Mutations in a nanobody designed against a Eubacteriales recombinase family protein

Target, a recombinase family protein from Eubacteriales: METPVRIAIYTRVDTADQADIAFNFQERLLEAYAKKQGYEVVVSIRDIGNGLSCDRLGLNALLEISPHQVQGVLVKNVDRIGRDLIQVKNWIEQFETPGRKVLSMDDSMTFIRAIQRS

Starting nanobody, numbered sequentially along the chain: QVQLVESGGGLVQPGGSLRLSCAASGSTSSILIMGWYRQAPGEQRESVASMLLPYFPDYADSVKGRFTISRDNAKNTVALQMNSLKPEDTAVYYCHALSYSGGRIEHYWGQGTQVTVSS

The two are predicted to dock like this:
Amino acid sequence: METPVRIAIYTRVDTADQADIAFNFQERLLEAYAKKQGYEVVVSIRDIGNGLSCDRLGLNALLEISPHQVQGVLVKNVDRIGRDLIQVKNWIEQFETPGRKVLSMDDSMTFIRAIQRS
Amino acid sequence: QVQLVESGGGLVQPGGSLRLSCAASGSTSSILIMGWYRQAPGEQRESVASMLLPYFPDYADSVKGRFTISRDNAKNTVALQMNSLKPEDTAVYYCHALSYSGGRIEHYWGQGTQVTVSS
């Protein structure tokens, strides 16, 4: 019998102004997508920051969770992780251990996978 | 903001069992992970077991199948049931909590409880 894939959802907004509204919107989209894909959302992690550094508390908290506890993290698109390609690739490498994956609702992870080969 | 109180350590013969308990108090609603680390003399502190609250455990390879982390029905308490104890399990065991709220990560530690496995 297969168990559902357990995932975190991760959201980021640039500033604290109206952050709750923006977080709630992103979370609703991610939860609906996760349900459609058959993922179990077990934790929701939020960050406030402009994305220029991937040294953010929410991203760091995701790294503290074991791959046995959470098998993936779902984002709306890769720019929620960051806006610096090198830092984003480095963070994704740290998170993606055997049995754990970064997932995006859009095609941005497909793009990241393509440039990881070059 | 979070206080951790451990209990349950002691001296036990090889093959025996002990149960550690850790109660958290204070600003506990933001705790994401609770668990146990251990440190033997001259060694680095190492993770033993953790729980992504409220239900998702993980274990170090050296203790899988022998130790069980559980959440007590009393809120903000985790227990570590340690069975089939070996001399290699001798260490000070520390309760650990990782708190995440509002973009802030905090790590909290208990004072430690000695577990000694010896004939």
């Amino acid at each position: 019998m297969e168990t559902p894939v357990r995932i975190a959802i991760y959201t980021r907004v640039d500033t604290a102004d109206q952050a709750d509204i923006a977080f709630n919107f992103q979370e609703r989209l991610l939860e609906a997508y996760a349900k459609k894909q058959g993922y179990e959302v077990v934790v929701s992690i939020r960050d406030i920051g402009n994305g220029l550094s991937c040294d953010r508390l929410g991203l760091n908290a995701l790294l503290e969770i074991s791959p046995h506890q959470v098998q993936g993290v779902l984002v709306k698109n890769v720019d929620r992780i960051g806006r610096d390609l090198i830092q984003v690739k480095n963070w994704i490498e740290q998170f993606e251990t055997p049995g754990r994956k970064v997932l995006s609702m859009d095609d941005s992870m497909t793009f990241i996978r393509a440039i990881q080969r070059s | 903001q979070v206080q951790l109180v451990e209990s349950g350590g002691g001296l036990v013969q090889p093959g025996g069992s002990l149960r550690l308990s850790c109660a958290a108090s204070g600003s506990t609603s933001s705790i994401l992970i609770m668990g146990w680390y251990r440190q033997a003399p001259g060694e680095q502190r190492e993770s033993v077991a953790s729980m992504l609250l409220p239900y998702f455990p993980d274990y170090a390879d050296s203790v899988k199948g022998r130790f069980t982390i559980s959440r007590d029905n009393a809120k903000n308490t985790v227990a570590l049931q340690m069975n089939s104890l070996k001399p290699e399990d001798t260490a000070v065991y520390y309760c650990h909590a990782l708190s995440y709220s509002g973009g802030r990560i905090e790590h909290y530690w208990g004072q430690g409880t000695q577990v000694t496995v010896s004939s």

All structures and outcomes here are computed predictions, and none has been confirmed by experiment.

1. Q: Is F to S at position 56, in the binder's CDR2, predicted to enhance affinity, reduce it or leave it unchanged? A: Reduce it. F56 rests against target R6 and V42 and forms a backbone hydrogen bond to Q69. The serine variant cannot be placed confidently on the target, perhaps because so small a side chain gives up that packing. The starting design remains the incumbent.

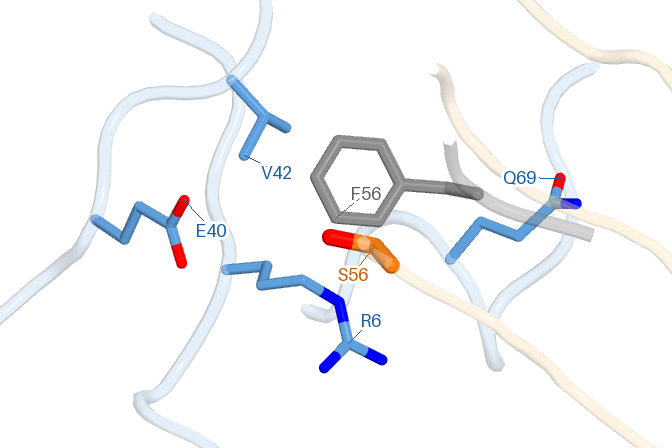
F to S at position 56, with the old side chain in gray, the new one in orange and target R6, E40, V42 and Q69 in blue. The close-ups each come from a single predicted structure, whose polar contacts are dashed; only those that persist from model to model count as bonds in the text.

2. Q: Would L to F at position 52, in CDR2, compromise the binder's hold? A: Yes, the predicted hold weakens. L52 lies against target I65 and Q69, whereas the variant has no reliable bound arrangement. Phenylalanine is also hydrophobic, so its larger, rigid ring may be the difficulty. L52 stays.

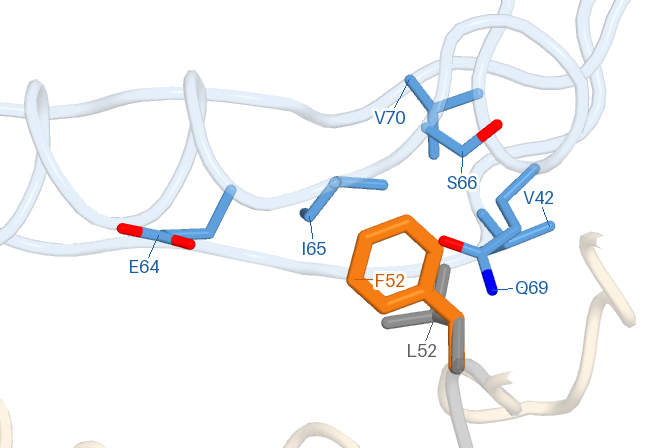
L to F at position 52, overlaid on the incumbent's pose near target V42, I65, Q69 and V70.

3. Q: How would you describe the impact on binding of P to L at position 57, in CDR2? A: Negative, the prediction says. P57 only grazes target Q69, yet with leucine the binder's placement becomes uncertain. Direct contacts explain little, though proline's constrained backbone may help position its neighbours. P57 stays.

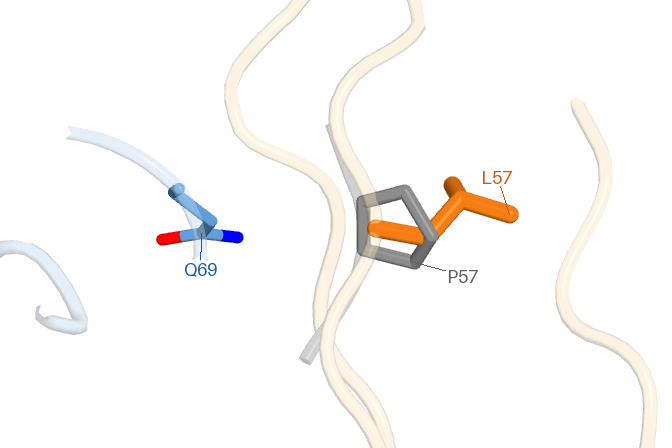
P to L at position 57, beside target Q69.

4. Q: Could F to I at position 56 boost affinity? A: Yes, predicted affinity rises. Isoleucine preserves the packing against target R6 and V42 and the backbone hydrogen bond to Q69, and now nestles against Q69 too. A compact, branched side chain seems to fit here better than a ring. This variant becomes the incumbent.

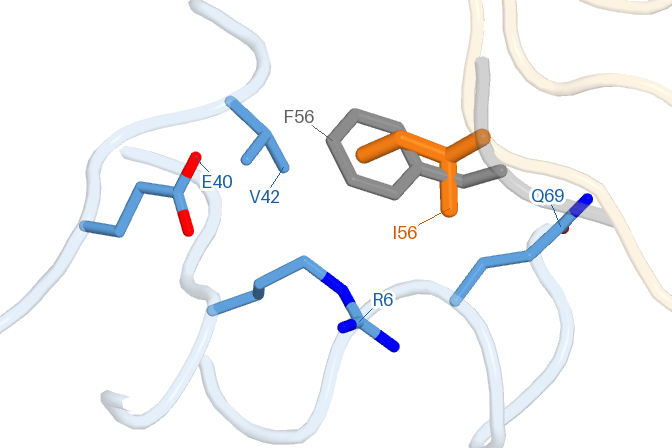
F to I at position 56, with target R6, E40, V42 and Q69.

5. Q: Imagine the incumbent altered only by L to R at position 52. How would its affinity compare? A: It is predicted to be much lower. Leucine's contacts with target I65 and Q69 give way to a complex with no dependable geometry. A long, charged side chain is probably ill suited to lying against nonpolar I65. The mutation is dropped.

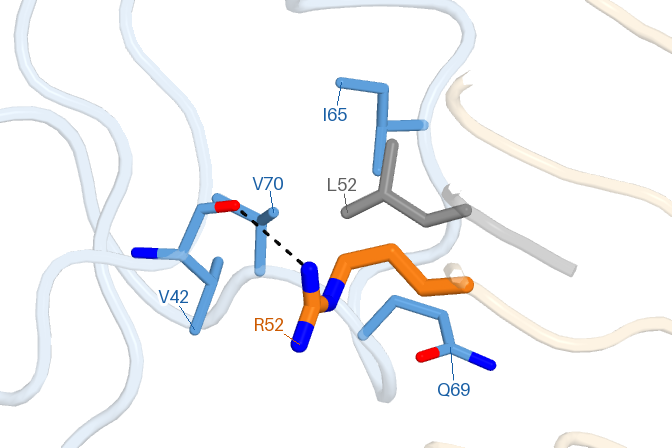
L to R at position 52, with target V42, I65, Q69 and V70.

6. Q: How would you categorise L to P at position 98, in CDR3: affinity-enhancing, affinity-reducing or neutral? A: Affinity-reducing, as modelled. L98 leans on target E64, while proline makes no lasting contact. Binder I33 and Y100 pick up E64, but Y100 loses target I45, and binder I105 loses target L57 and A61. These wider shifts suggest that proline distorts the loop. L98 stays.

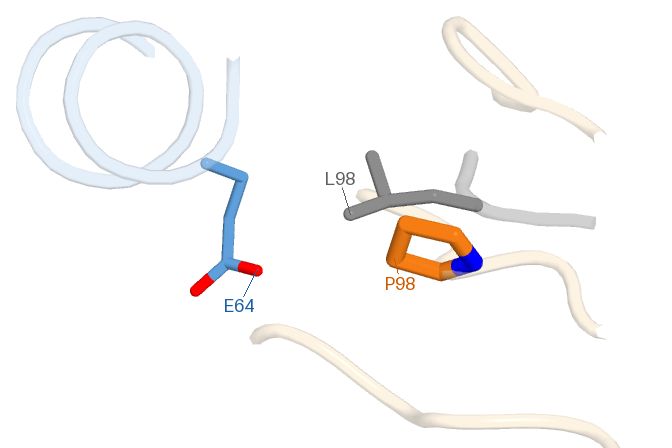
L to P at position 98, beside target E64.

7. Q: Would R to W at position 104, in CDR3, compromise the binder's hold? A: Unlikely; the hold is predicted to tighten. Both side chains merely brush target L57, so local contacts do not explain the gain. Elsewhere, L32 in the binder's CDR1 now meets target I45, which may reflect a small change in seating. W104 joins I56 in the incumbent.

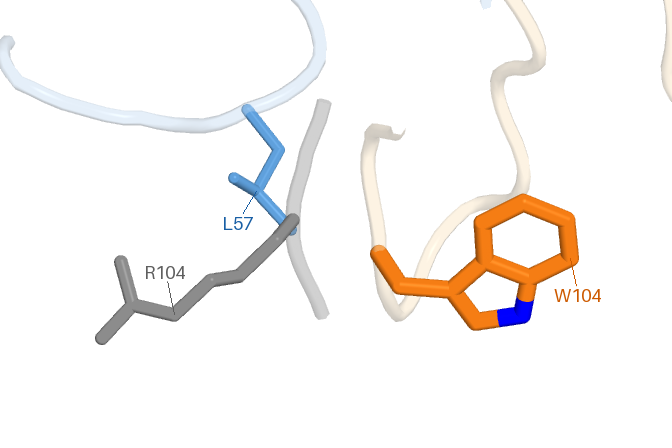
R to W at position 104, beside target L57.

8. Q: What impact does L to H at position 98 have on binding? A: A strongly negative one, by prediction. Histidine keeps leucine's contact with target E64, adds a hydrogen bond to it and reaches A61, so the contacts alone do not account for the loss. Partly burying a polar ring may cost more than the bond repays. The incumbent stands.

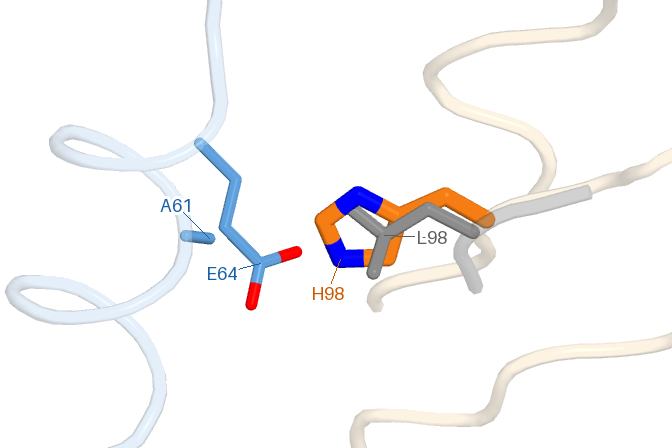
L to H at position 98, with target A61 and E64.

9. Q: Could L to E at position 52 strengthen binding? A: No, computed binding falls sharply. The variant finds no convincing position on the target, leaving its contacts unknown. Where leucine covers target I65, a carboxylate would presumably shed water with little compensation. L52 is retained.

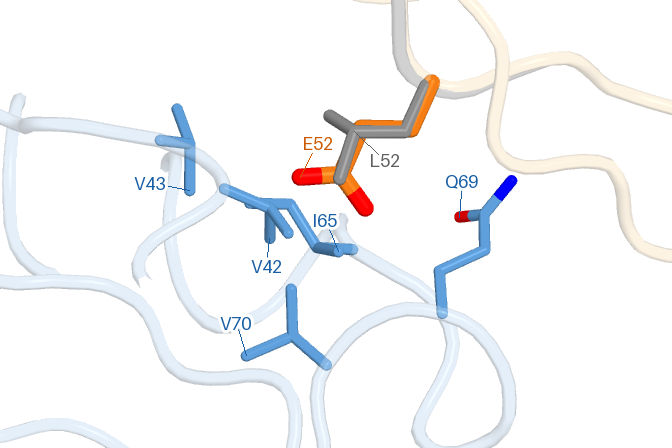
L to E at position 52, superimposed on the incumbent's pose near target V42, V43, I65, Q69 and V70.

10. Q: Suppose a variant differs from the incumbent only by S to G at position 50, in CDR2. How does its affinity compare? A: It is expected to be far lower. S50 hydrogen-bonds to target Q69, and with glycine the link is a backbone hydrogen bond. Losing the hydroxyl, loosening the backbone, or both may be responsible. S50 stays.

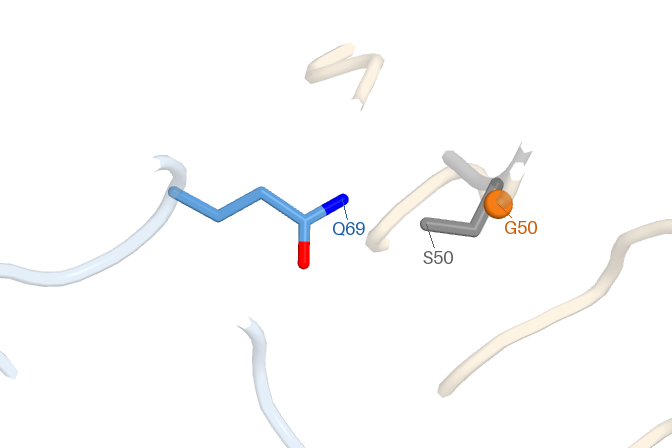
S to G at position 50, beside target Q69.

11. Q: Is L to N at position 52 affinity-enhancing, affinity-reducing or neutral? A: Strongly affinity-reducing, in the prediction. Asparagine is close to leucine in size but polar, and no trustworthy arrangement replaces the packing against target I65 and Q69. Together with the F, R and E variants, this suggests that the site needs both leucine's shape and its nonpolar surface. The incumbent is unchanged.

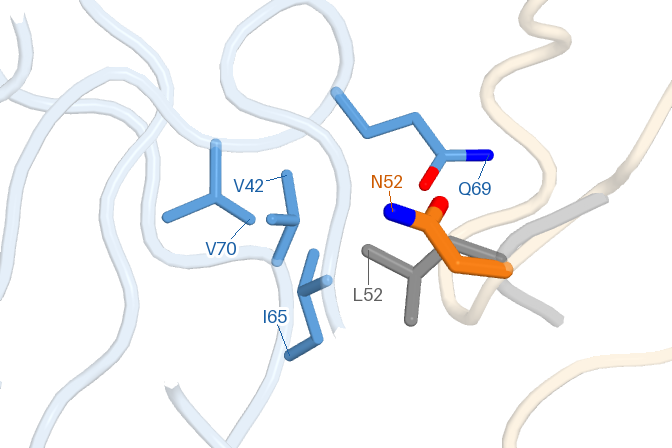
L to N at position 52, overlaid on the incumbent's pose near target V42, I65, Q69 and V70.

12. Q: Would I to M at position 56 compromise the binder's hold? A: Yes, the modelled hold weakens greatly. Isoleucine fits against target R6, V42 and Q69, while methionine leaves the binding mode unresolved. Hydrophobicity alone appears insufficient, and a flexible, unbranched chain may fill this spot poorly. I56 stays.

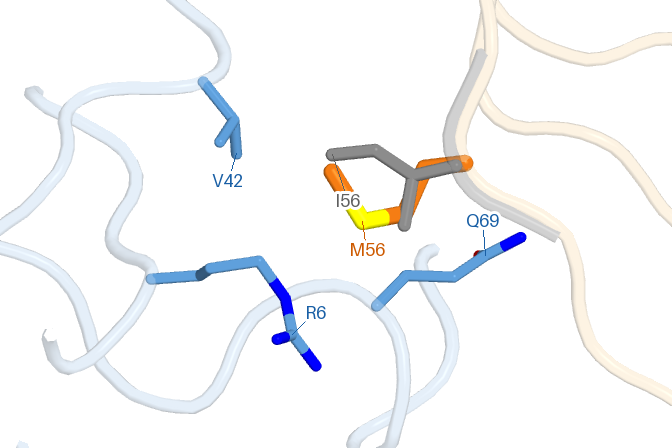
I to M at position 56, with target R6, V42 and Q69.

13. Q: How would you describe the effect on binding of D to E at position 58, in CDR2? A: Markedly negative, as computed. D58 hydrogen-bonds to target S66 and H68 and sits against both, as well as Q69. Glutamate loses the bond to H68 and the packing against S66. Since the charge is the same, the extra methylene probably spoils the geometry. D58 is kept.

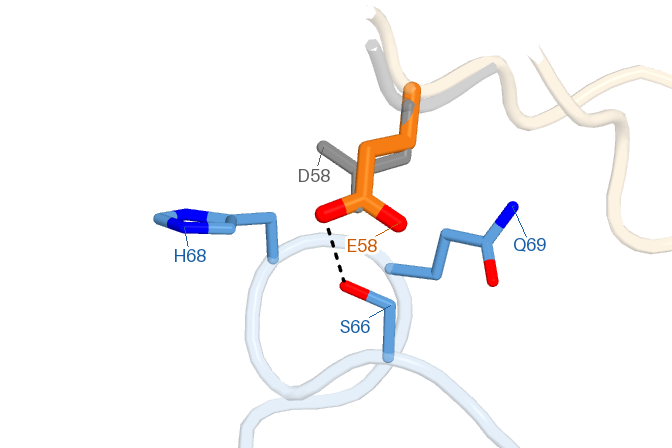
D to E at position 58, with target S66, H68 and Q69.

14. Q: Could I to L at position 105, in CDR3, boost affinity? A: Yes, it is predicted to. I105 touches L57 and A61 on a target helix, whereas leucine touches N60 and A61. Binder H107 also gains a hydrogen bond to target E64. Moving the side chain's branch point may let CDR3 settle better along the helix. This variant becomes the incumbent.

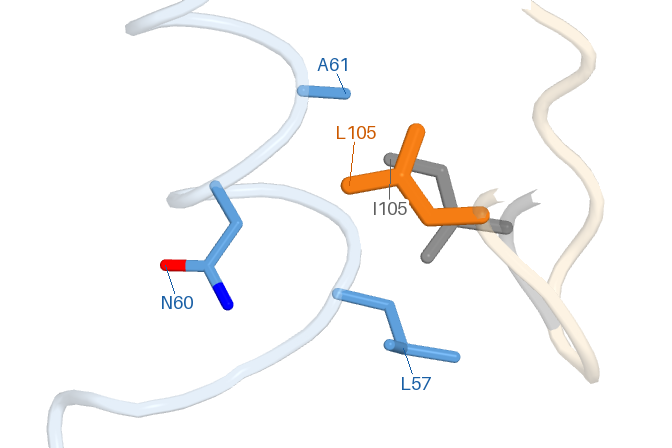
I to L at position 105, with target L57, N60 and A61.

15. Q: Picture the incumbent with just I to S at position 56. How would its affinity compare? A: Predicted affinity is lower. The backbone hydrogen bond to target Q69 survives, but the packing against R6, V42 and Q69 disappears. A new hydrogen bond from binder Y100 to the backbone of target G58 apparently cannot make up for it. I56 stays.

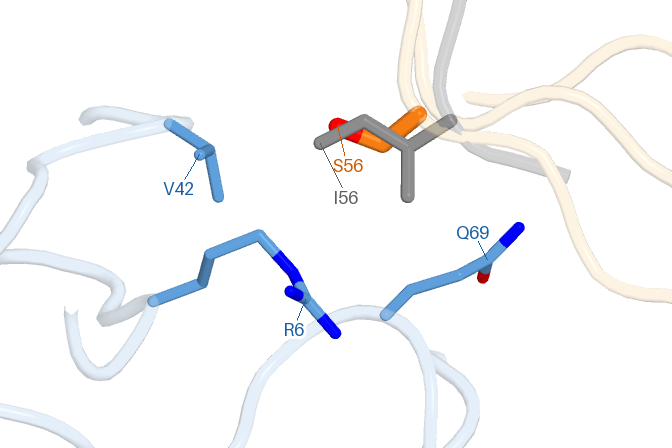
I to S at position 56, with target R6, V42 and Q69.

16. Q: Does L to N at position 98 count as enhancing, reducing or neutral for affinity? A: Reducing, by a large predicted margin. Asparagine trades leucine's packing against target E64 for a hydrogen bond to it. As with histidine, a polar partner for the glutamate seems a poor substitute for nonpolar bulk. L98 is retained.

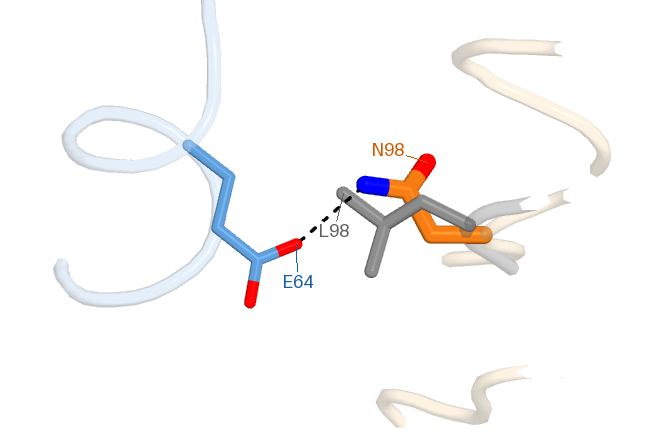
L to N at position 98, beside target E64.

The best design carries F to I at position 56, R to W at position 104 and I to L at position 105. Its interface is modelled with confidence, and it is predicted to bind far better than the starting nanobody.

Final sequence: QVQLVESGGGLVQPGGSLRLSCAASGSTSSILIMGWYRQAPGEQRESVASMLLPYIPDYADSVKGRFTISRDNAKNTVALQMNSLKPEDTAVYYCHALSYSGGWLEHYWGQGTQVTVSS

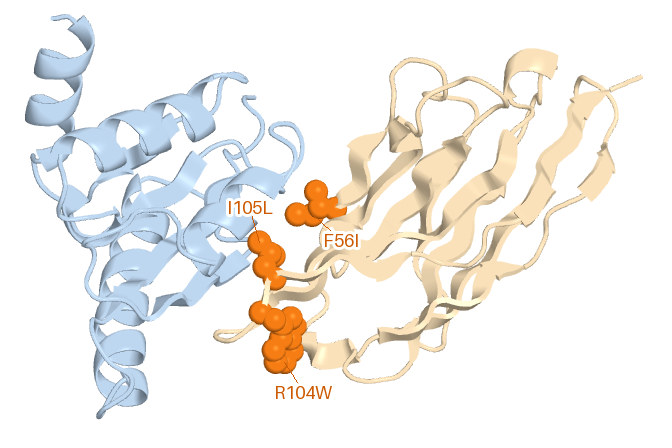
The whole final complex, with the target in pale blue, the binder in pale orange and the side chains that differ from the start as orange spheres.

Around the target loop bearing I65, S66, H68 and Q69, the predictions favor a closely fitted CDR2. That means leucine at 52 against target I65, compact, branched isoleucine at 56 against R6, V42 and Q69, and the short polar side chains of binder S50 and D58 for hydrogen bonds. Along the target helix, they favor leucines at binder positions 98 and 105. Proline at 57 and tryptophan at 104 are preferred despite little direct contact. Binder L32, I33, Y100 and H107 also carry the interface, though no variant tests alternatives to them.

The predictions argue against charged, polar or aromatic replacements at 52, serine or methionine at 56, glycine at 50, a longer acid at 58, and proline or polar residues at 98, even those that add a hydrogen bond.